Client: The target is the ribosomal processing cysteine protease Prp from Entomoplasmatales. The site spans a helical face and the neighboring strands and loops, and the binder is a nanobody.

Target sequence: MILAKIFKTNNEIISFNISGHAESNKFGEDLVCAAVTGIINGALNALDLKFGNNLELIVKKNEIVINVKENNNLIQELLEFLMIQLETISIQYPKNFKIEGMI

Starting nanobody: QVQLVESGGGMVQPGGSLRLSCAASGFSLENYFTSWVRRAPGKGPEWVSTIALSGVPTSYADSVKGRFTISRDNAKNTLYLQMNSLKPEDTALYYCATDNSADEDDFDHWGQGTQVTVSS

A model of the two together, with the target as the first chain:
């Protein structure tokens, strides 16, 4: 199961923490894991290219962390876009991918 | 104290409409997936609909698709279910629930329920 924690302060997204068994893919099946991984990897590339100096991007074997160091409106729009993409998968496959809002 | 209070149920003829409300207090609905679940007499709980944290992605049980619409008003911290083209099989006690997923086994908070009765 993949877990995404979304941290907010003053109604702004300040962190994503994505963890779980992305490497535990079963042969030919774990389509939910592939979809989530594709979304996150694309987002990481775009965020790094556009706002790498504003963000801290940590990529580990079982954990991805996006931290906001210097926020702006465009970063918030992109992070909301990412949140909605992930929510779209989670609502259809809640047993495979879970999202928690953190205060 | 965390509380969910459902309202808006009642008796209606087949083909009629009702709008259910679920007012939340002690927490913000924006931090949870929020669902409607119903329980018909003598039956177990049946998931009806879910709305995501952002309020944008929605999901519906096949039995209610095209007839029911879930929505949320963040300013009022209130969840809604618009039910159109009601059928006798929609008769049930309707609950709102929150969790980190749409799976009813993961629900963190439940309301008391509001009765919907559809009969000719």
């Amino acid at each position: 199961m993949i877990l995404a924690k979304i941290f907010k302060t003053n109604n702004e997204i300040i962190s994503f923490n994505i963890s779980g068994h992305a490497e535990s893919n079963k042969f030919g099946e774990d389509l939910v894991c592939a979809a989530v991984t594709g979304i996150i990897n694309g987002a990481l590339n775009a965020l790094d290219l556009k706002f790498g100096n504003n963000l801290e991007l940590i990529v580990k074997k079982n954990e991805i962390v996006i931290n906001v160091k210097e926020n702006n409106n465009l970063i918030q729009e992109l992070l909301e876009f990412l949140m909605i993409q992930l929510e779209t998968i989670s609502i259809q496959y809640p047993k495979n991918f879970k999202i928690e809002g953190m205060i | 104290q965390v509380q969910l209070v459902e309202s808006g149920g009642g008796m209606v003829q087949p083909g009629g409409s009702l709008r259910l409300s679920c007012a939340a207090s002690g927490f913000s609905l924006e931090n949870y997936f929020t669902s409607w679940v119903r329980r018909a007499p003598g039956k177990g709980p049946e998931w009806v609909s879910t709305i995501a944290l952002s309020g944008v992605p929605t999901s519906y049980a096949d039995s209610v698709k095209g007839r029911f619409t879930i929505s949320r008003d963040n300013a009022k911290n209130t969840l809604y279910l618009q039910m159109n083209s009601l059928k006798p099989e929609d008769t049930a006690l309707y609950y709102c629930a929150t969790d980190n997923s749409a799976d009813e086994d993961d629900f963190d908070h439940w309301g008391q329920g509001t009765q919907v009765t559809v009969s000719s």

How should I read the variants?

Consultant: Every structure and outcome is computed rather than measured, with binding predicted from modelled interfaces. Each variant is compared with the working design, meaning the best so far. Numbering runs sequentially along each chain, without an antibody scheme.

Client: Does A52N, in the binder's CDR2, cost us anything in binding?

Consultant: Yes, predicted binding falls sharply. The alanine rests against the target's helical E87, whereas the asparagine variant has no reliable bound arrangement. There is probably little room for a larger side chain. The start remains the working design.

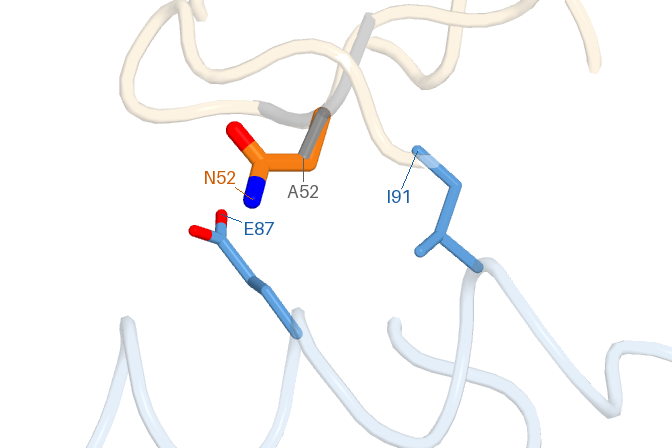
A52N laid onto the earlier pose near target E87 and I91, with the old side chain gray, the new one orange and target residues blue. Here and below, any dashes link polar atoms that lie close in one sampled model; some don't hold up in repeat predictions, and the text doesn't count them.

Client: Tell me plainly whether S54N helps or harms binding.

Consultant: It harms predicted binding badly. This CDR2 serine hydrogen-bonds to target E87 through both backbone and side chain. With asparagine, the binder's placement becomes uncertain, suggesting that the longer amide cannot reproduce the hydroxyl's geometry.

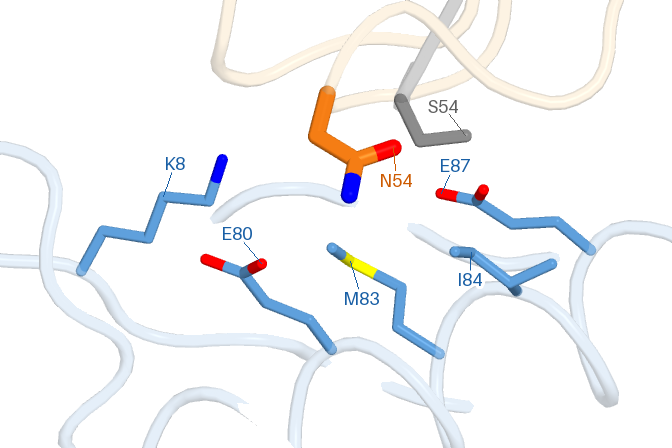
S54N with target K8, E80, M83, I84 and E87.

Client: Is binding lost with S59G?

Consultant: Yes, predicted binding declines. S59 in CDR2 lies against target I91, and the glycine variant yields no dependable complex. Removing the side chain may both sacrifice that contact and loosen the backbone.

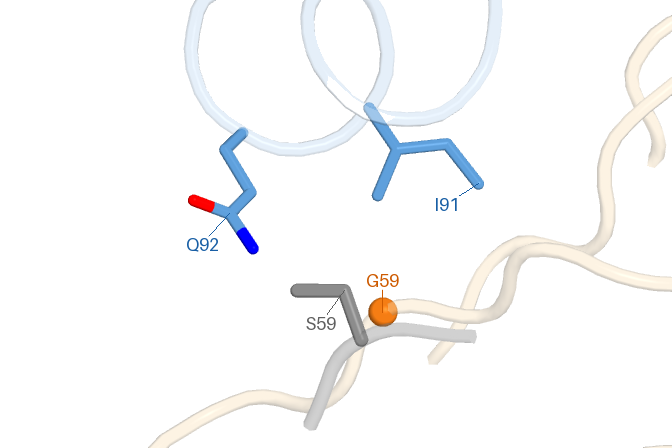
S59G beside target I91 and Q92.

Client: Does D106G, in CDR3, cost us anything?

Consultant: No cost; predicted binding holds. The aspartate has no consistent target contact here, and glycine only grazes target K98. Elsewhere, binder N31 gains packing and a backbone hydrogen bond with target G101, and binder F33 meets target E87. These bring no clear net benefit, so D106 stays.

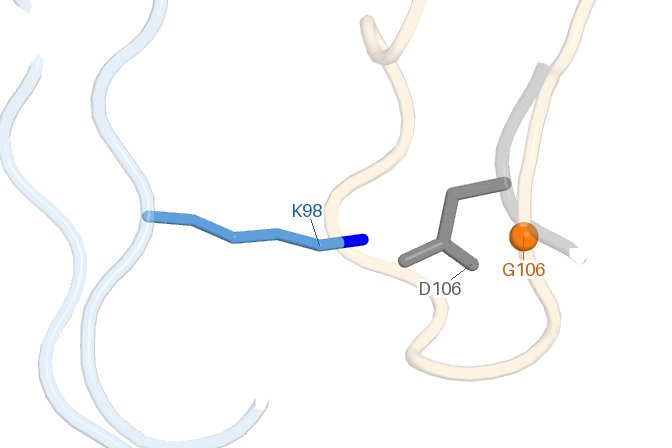
D106G near target K98.

Client: Does I51L help or harm, plainly put?

Consultant: It harms modelled binding. The CDR2 isoleucine just brushes target I91, yet leucine leaves the docking uncertain. So faint a contact does not explain the loss; the different branching might disturb the loop's support.

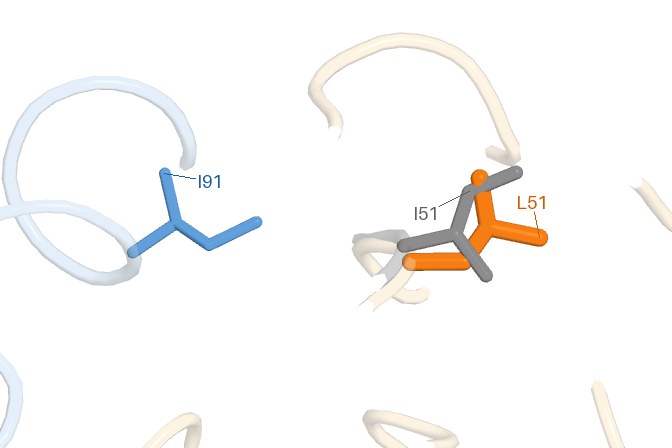
I51L near target I91.

Client: Is binding lost with L53W?

Consultant: Yes, a large loss is predicted. The backbone of CDR2's L53 hydrogen-bonds to target E87, and with tryptophan no convincing complex forms in the model. The bulky ring plausibly pushes that backbone out of position.

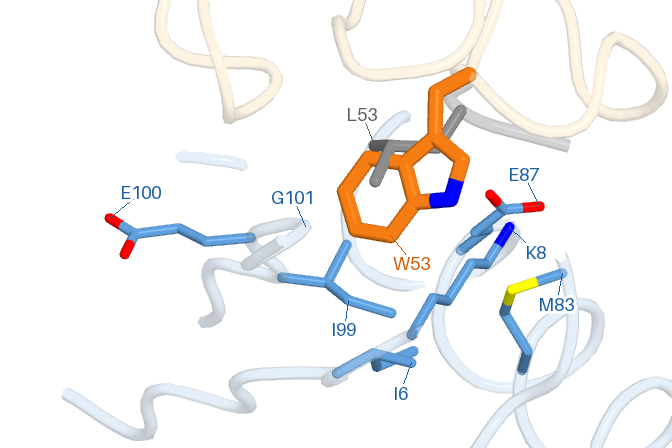
L53W with target I6, K8, M83, E87, I99, E100 and G101.

Client: Does D103L cost us any binding?

Consultant: Yes, a great deal, by prediction. This CDR3 aspartate only skims target P94 and K95, but the leucine variant cannot be placed reliably. Losing a negative charge near the lysine may matter, though such light contacts hardly account for the size of the drop.

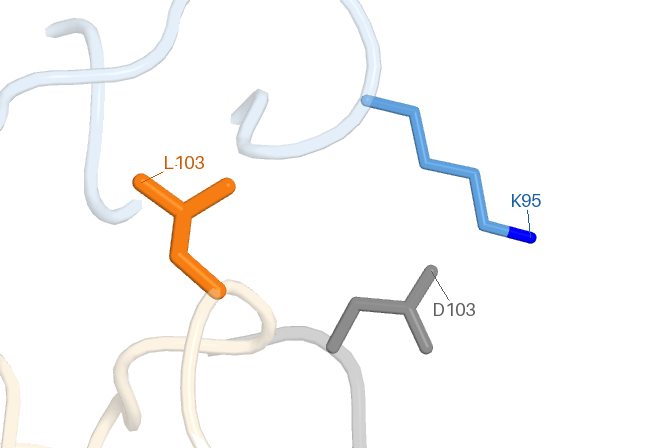
D103L laid onto the earlier pose beside target K95.

Client: Tell me whether N100H helps or harms.

Consultant: Neither, really, in the predictions. Asparagine and histidine at this CDR3 position both lean on target E100, so one polar side chain seems to stand in for the other. The working design keeps N100.

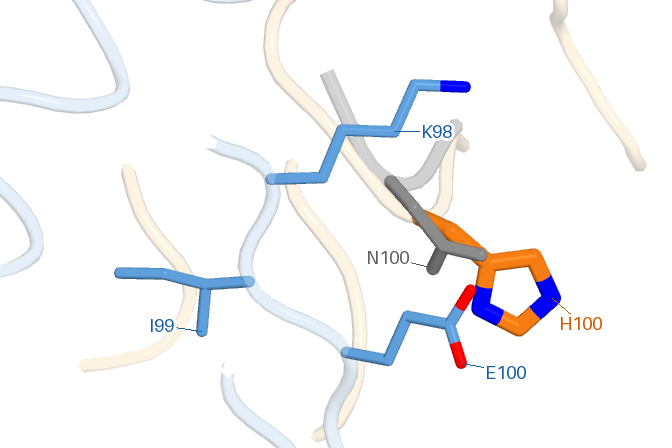
N100H with target K98, I99 and E100.

Client: Is binding lost with F33I, in CDR1?

Consultant: Yes, computed binding drops steeply. Phenylalanine bridges target I91 in the helix and I99 in the strand, while isoleucine gives no trustworthy docking. Being hydrophobic is apparently insufficient without the ring's reach and flat face.

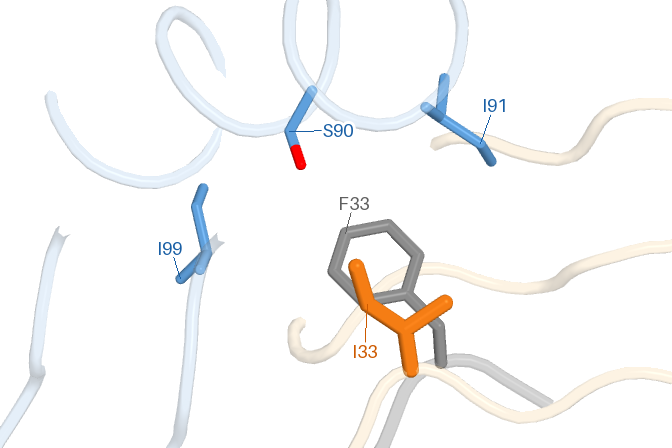
F33I with target S90, I91 and I99.

Client: Does N100E cost us anything?

Consultant: No, predicted binding is about the same. Where the binder's asparagine touches target E100, glutamate puts one negative charge near another. That would normally repel, but solvent or nearby target K98 may soften the effect. The replacement is not carried forward.

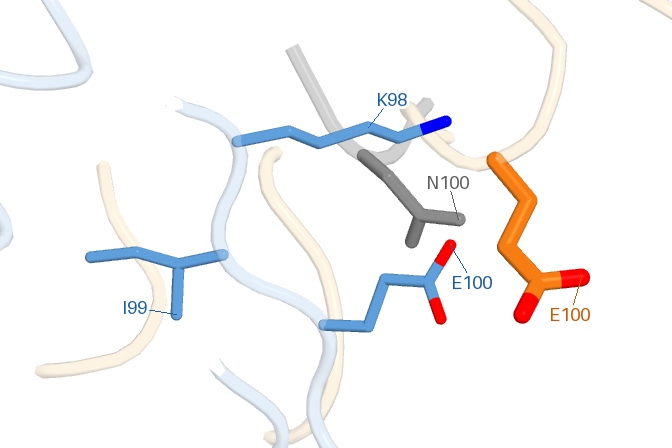
N100E with target K98, I99 and E100.

Client: Tell me plainly whether T50W helps or harms.

Consultant: It severely harms expected binding. The compact CDR2 threonine sits against target I91, and tryptophan leaves no well-defined binding mode. Although isoleucine is a good hydrophobic partner, the space probably cannot hold an indole ring.

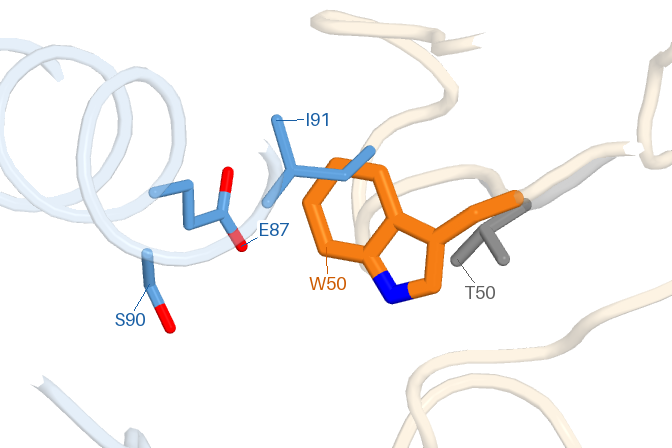
T50W laid onto the earlier pose near target E87, S90 and I91.

Client: Is binding lost with D99G, in CDR3?

Consultant: No, a large gain is predicted, and this becomes the working design. Neither aspartate nor glycine contacts the target steadily. However, binder N100 gains a backbone-to-backbone hydrogen bond with target I99, and binder N31 gains another, plus packing, with target G101. Glycine may let the loops settle against the strand, through added flexibility or removal of an awkward charge.

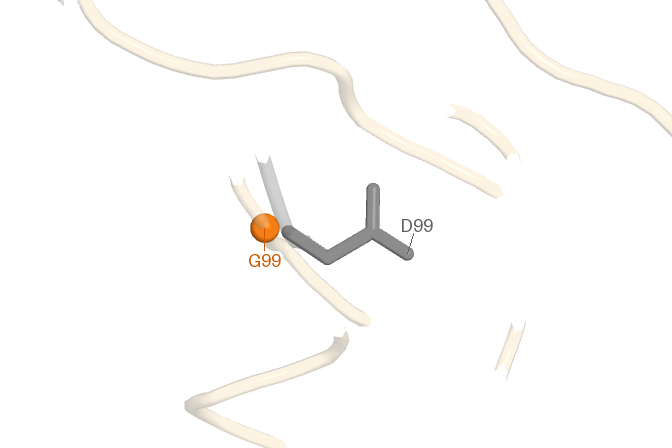
D99G, with no target residue close enough to be drawn.

Client: With G99 in place, does F33Y cost us anything?

Consultant: Yes, modelled binding weakens. Tyrosine keeps the contact with target I99 and adds a hydrogen bond to target S90, but gives up phenylalanine's packing against I91. Together with F33I, this suggests that spanning both isoleucines matters more than adding a polar bond.

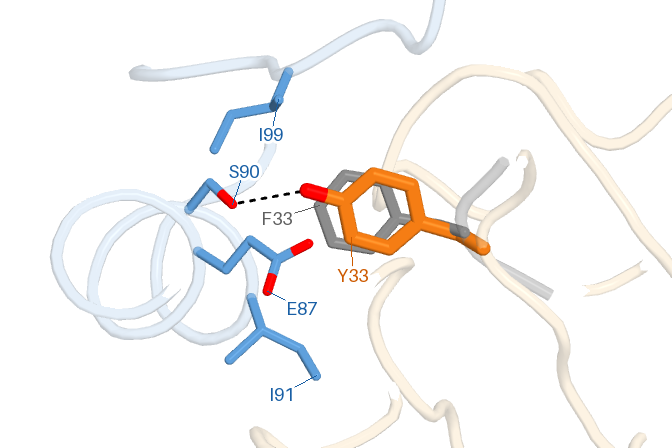
F33Y with target E87, S90, I91 and I99.

Client: Does L53M help or harm?

Consultant: Neither, really; predicted binding is level. Methionine retains leucine's backbone bond to target E87 and contact with I99, and also reaches E100 and G101. Binder S54, A102 and D103 pick up contacts with target I84, I91 and K98, respectively, but the strand contacts gained with D99G disappear. The trade looks even, and L53 stays.

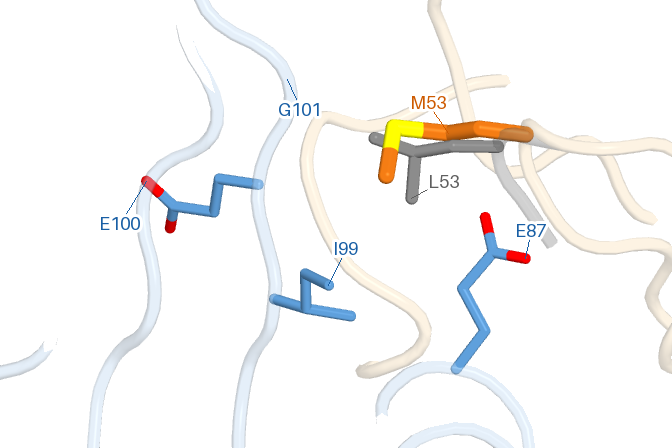
L53M with target E87, I99, E100 and G101.

Client: Is binding lost with A52K?

Consultant: Yes, predicted binding declines drastically. Alanine's contact with target E87 gives way to an uncertain complex. Lysine could in principle pair with that glutamate, but as with asparagine, size seems to be the obstacle.

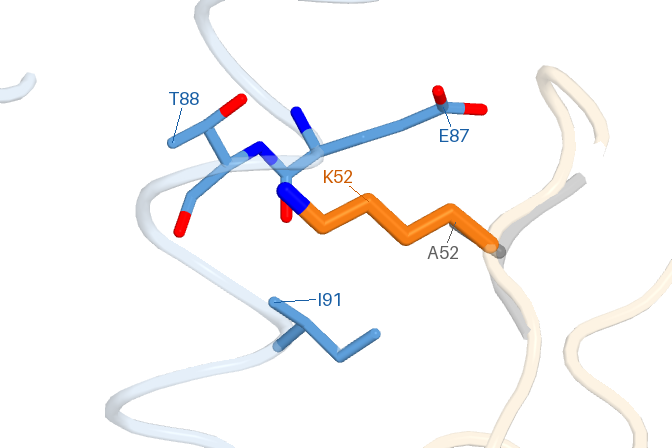
A52K laid onto the earlier pose near target E87, T88 and I91.

Client: Does T34A, in CDR1, cost us anything?

Consultant: No, it gains predicted binding and joins D99G in the working design. Neither threonine nor alanine has a lasting target contact, although binder N100 now rests against target K98. The effect is presumably indirect, perhaps through how the binder's loops sit together.

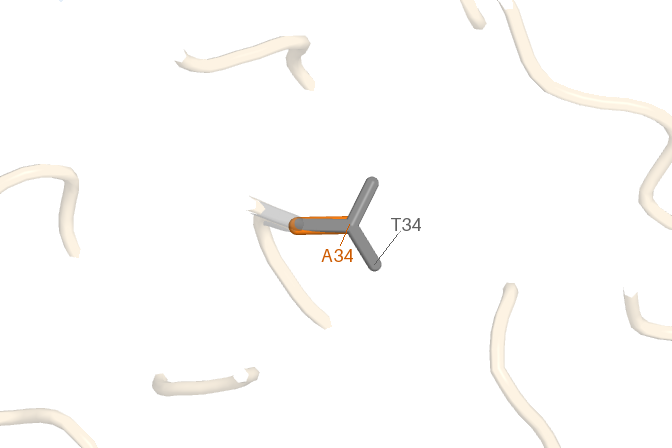
T34A, with no target residue near enough to be shown.

Client: Tell me plainly whether P57Y helps or harms.

Consultant: It harms computed binding greatly. This CDR2 proline nestles among target I84, E87, T88 and I91, and tyrosine leaves no credible fit. The small, rigid ring probably matches the helix surface while holding the loop's shape.

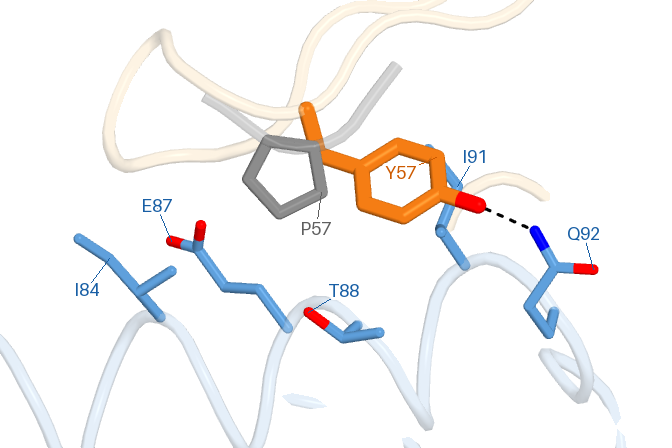
P57Y with target I84, E87, T88, I91 and Q92.

Client: Is binding lost with S101Y, in CDR3?

Consultant: Yes, the predicted loss is large. Serine touches target P94 and K98; tyrosine keeps K98 and hydrogen-bonds to target E100, but leaves P94. Binder A102 also loses P94, and binder N100 loses its contact with target K98 and its backbone bond to I99. The ring appears to pry CDR3 away.

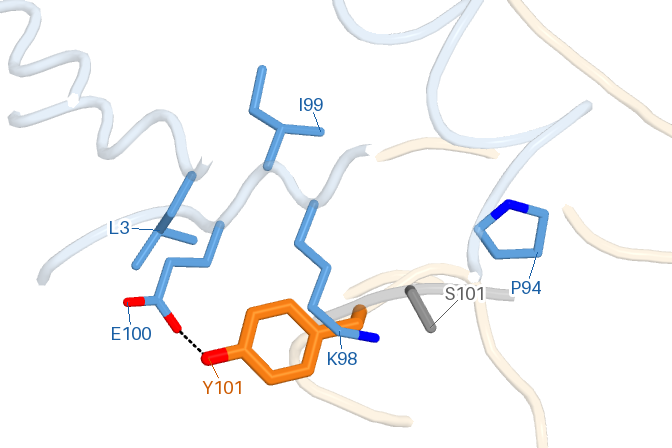
S101Y with target L3, P94, K98, I99 and E100.

Client: Which design comes out best overall?

Consultant: The one carrying T34A and D99G, which is predicted to bind far better than the start.

Its sequence: QVQLVESGGGMVQPGGSLRLSCAASGFSLENYFASWVRRAPGKGPEWVSTIALSGVPTSYADSVKGRFTISRDNAKNTLYLQMNSLKPEDTALYYCATGNSADEDDFDHWGQGTQVTVSS

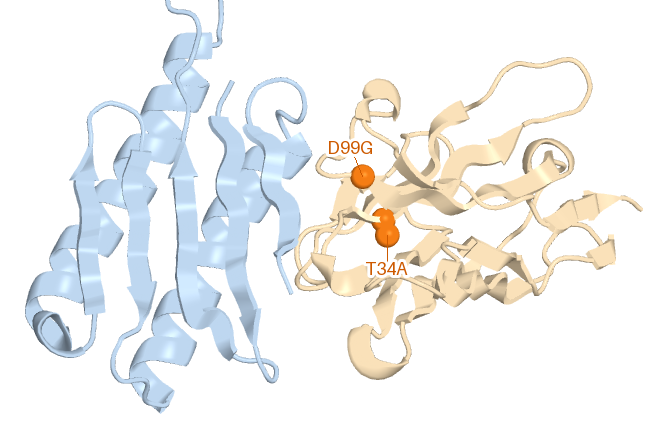
The whole final complex, with the target pale blue, the binder pale orange and the T34A and D99G replacements as orange spheres.

Client: What does this target want from a binder?

Consultant: At the helix, the predictions favor a compact CDR2. Target E87 takes hydrogen bonds from binder S54 and the backbone of residue 53, where leucine or methionine serves, with a small A52 alongside. Target I91 is surrounded by binder T50, P57, S59 and F33, whose plain aromatic ring also reaches target I99. Binder V56 and P57 cover target I84.

Along the strand, they favor backbone pairing of binder N31 with target G101 and binder N100 with target I99, with glycine at binder position 99 and alanine at 34 apparently helping indirectly. Binder position 100 tolerates histidine or glutamate, at least in the starting design, while 101 does better with serine than tyrosine. In the best design, binder D103 and D106 form salt bridges with target K95 and K98, though D106 is dispensable in the start.

The predictions argue against larger side chains at binder positions 52 and 54, big aromatics at 50, 53, 57 and 101, leucine at 51 or 103, glycine at 59, and isoleucine or tyrosine at 33. They favor preserving close packing and backbone pairing over adding a side-chain hydrogen bond at their expense.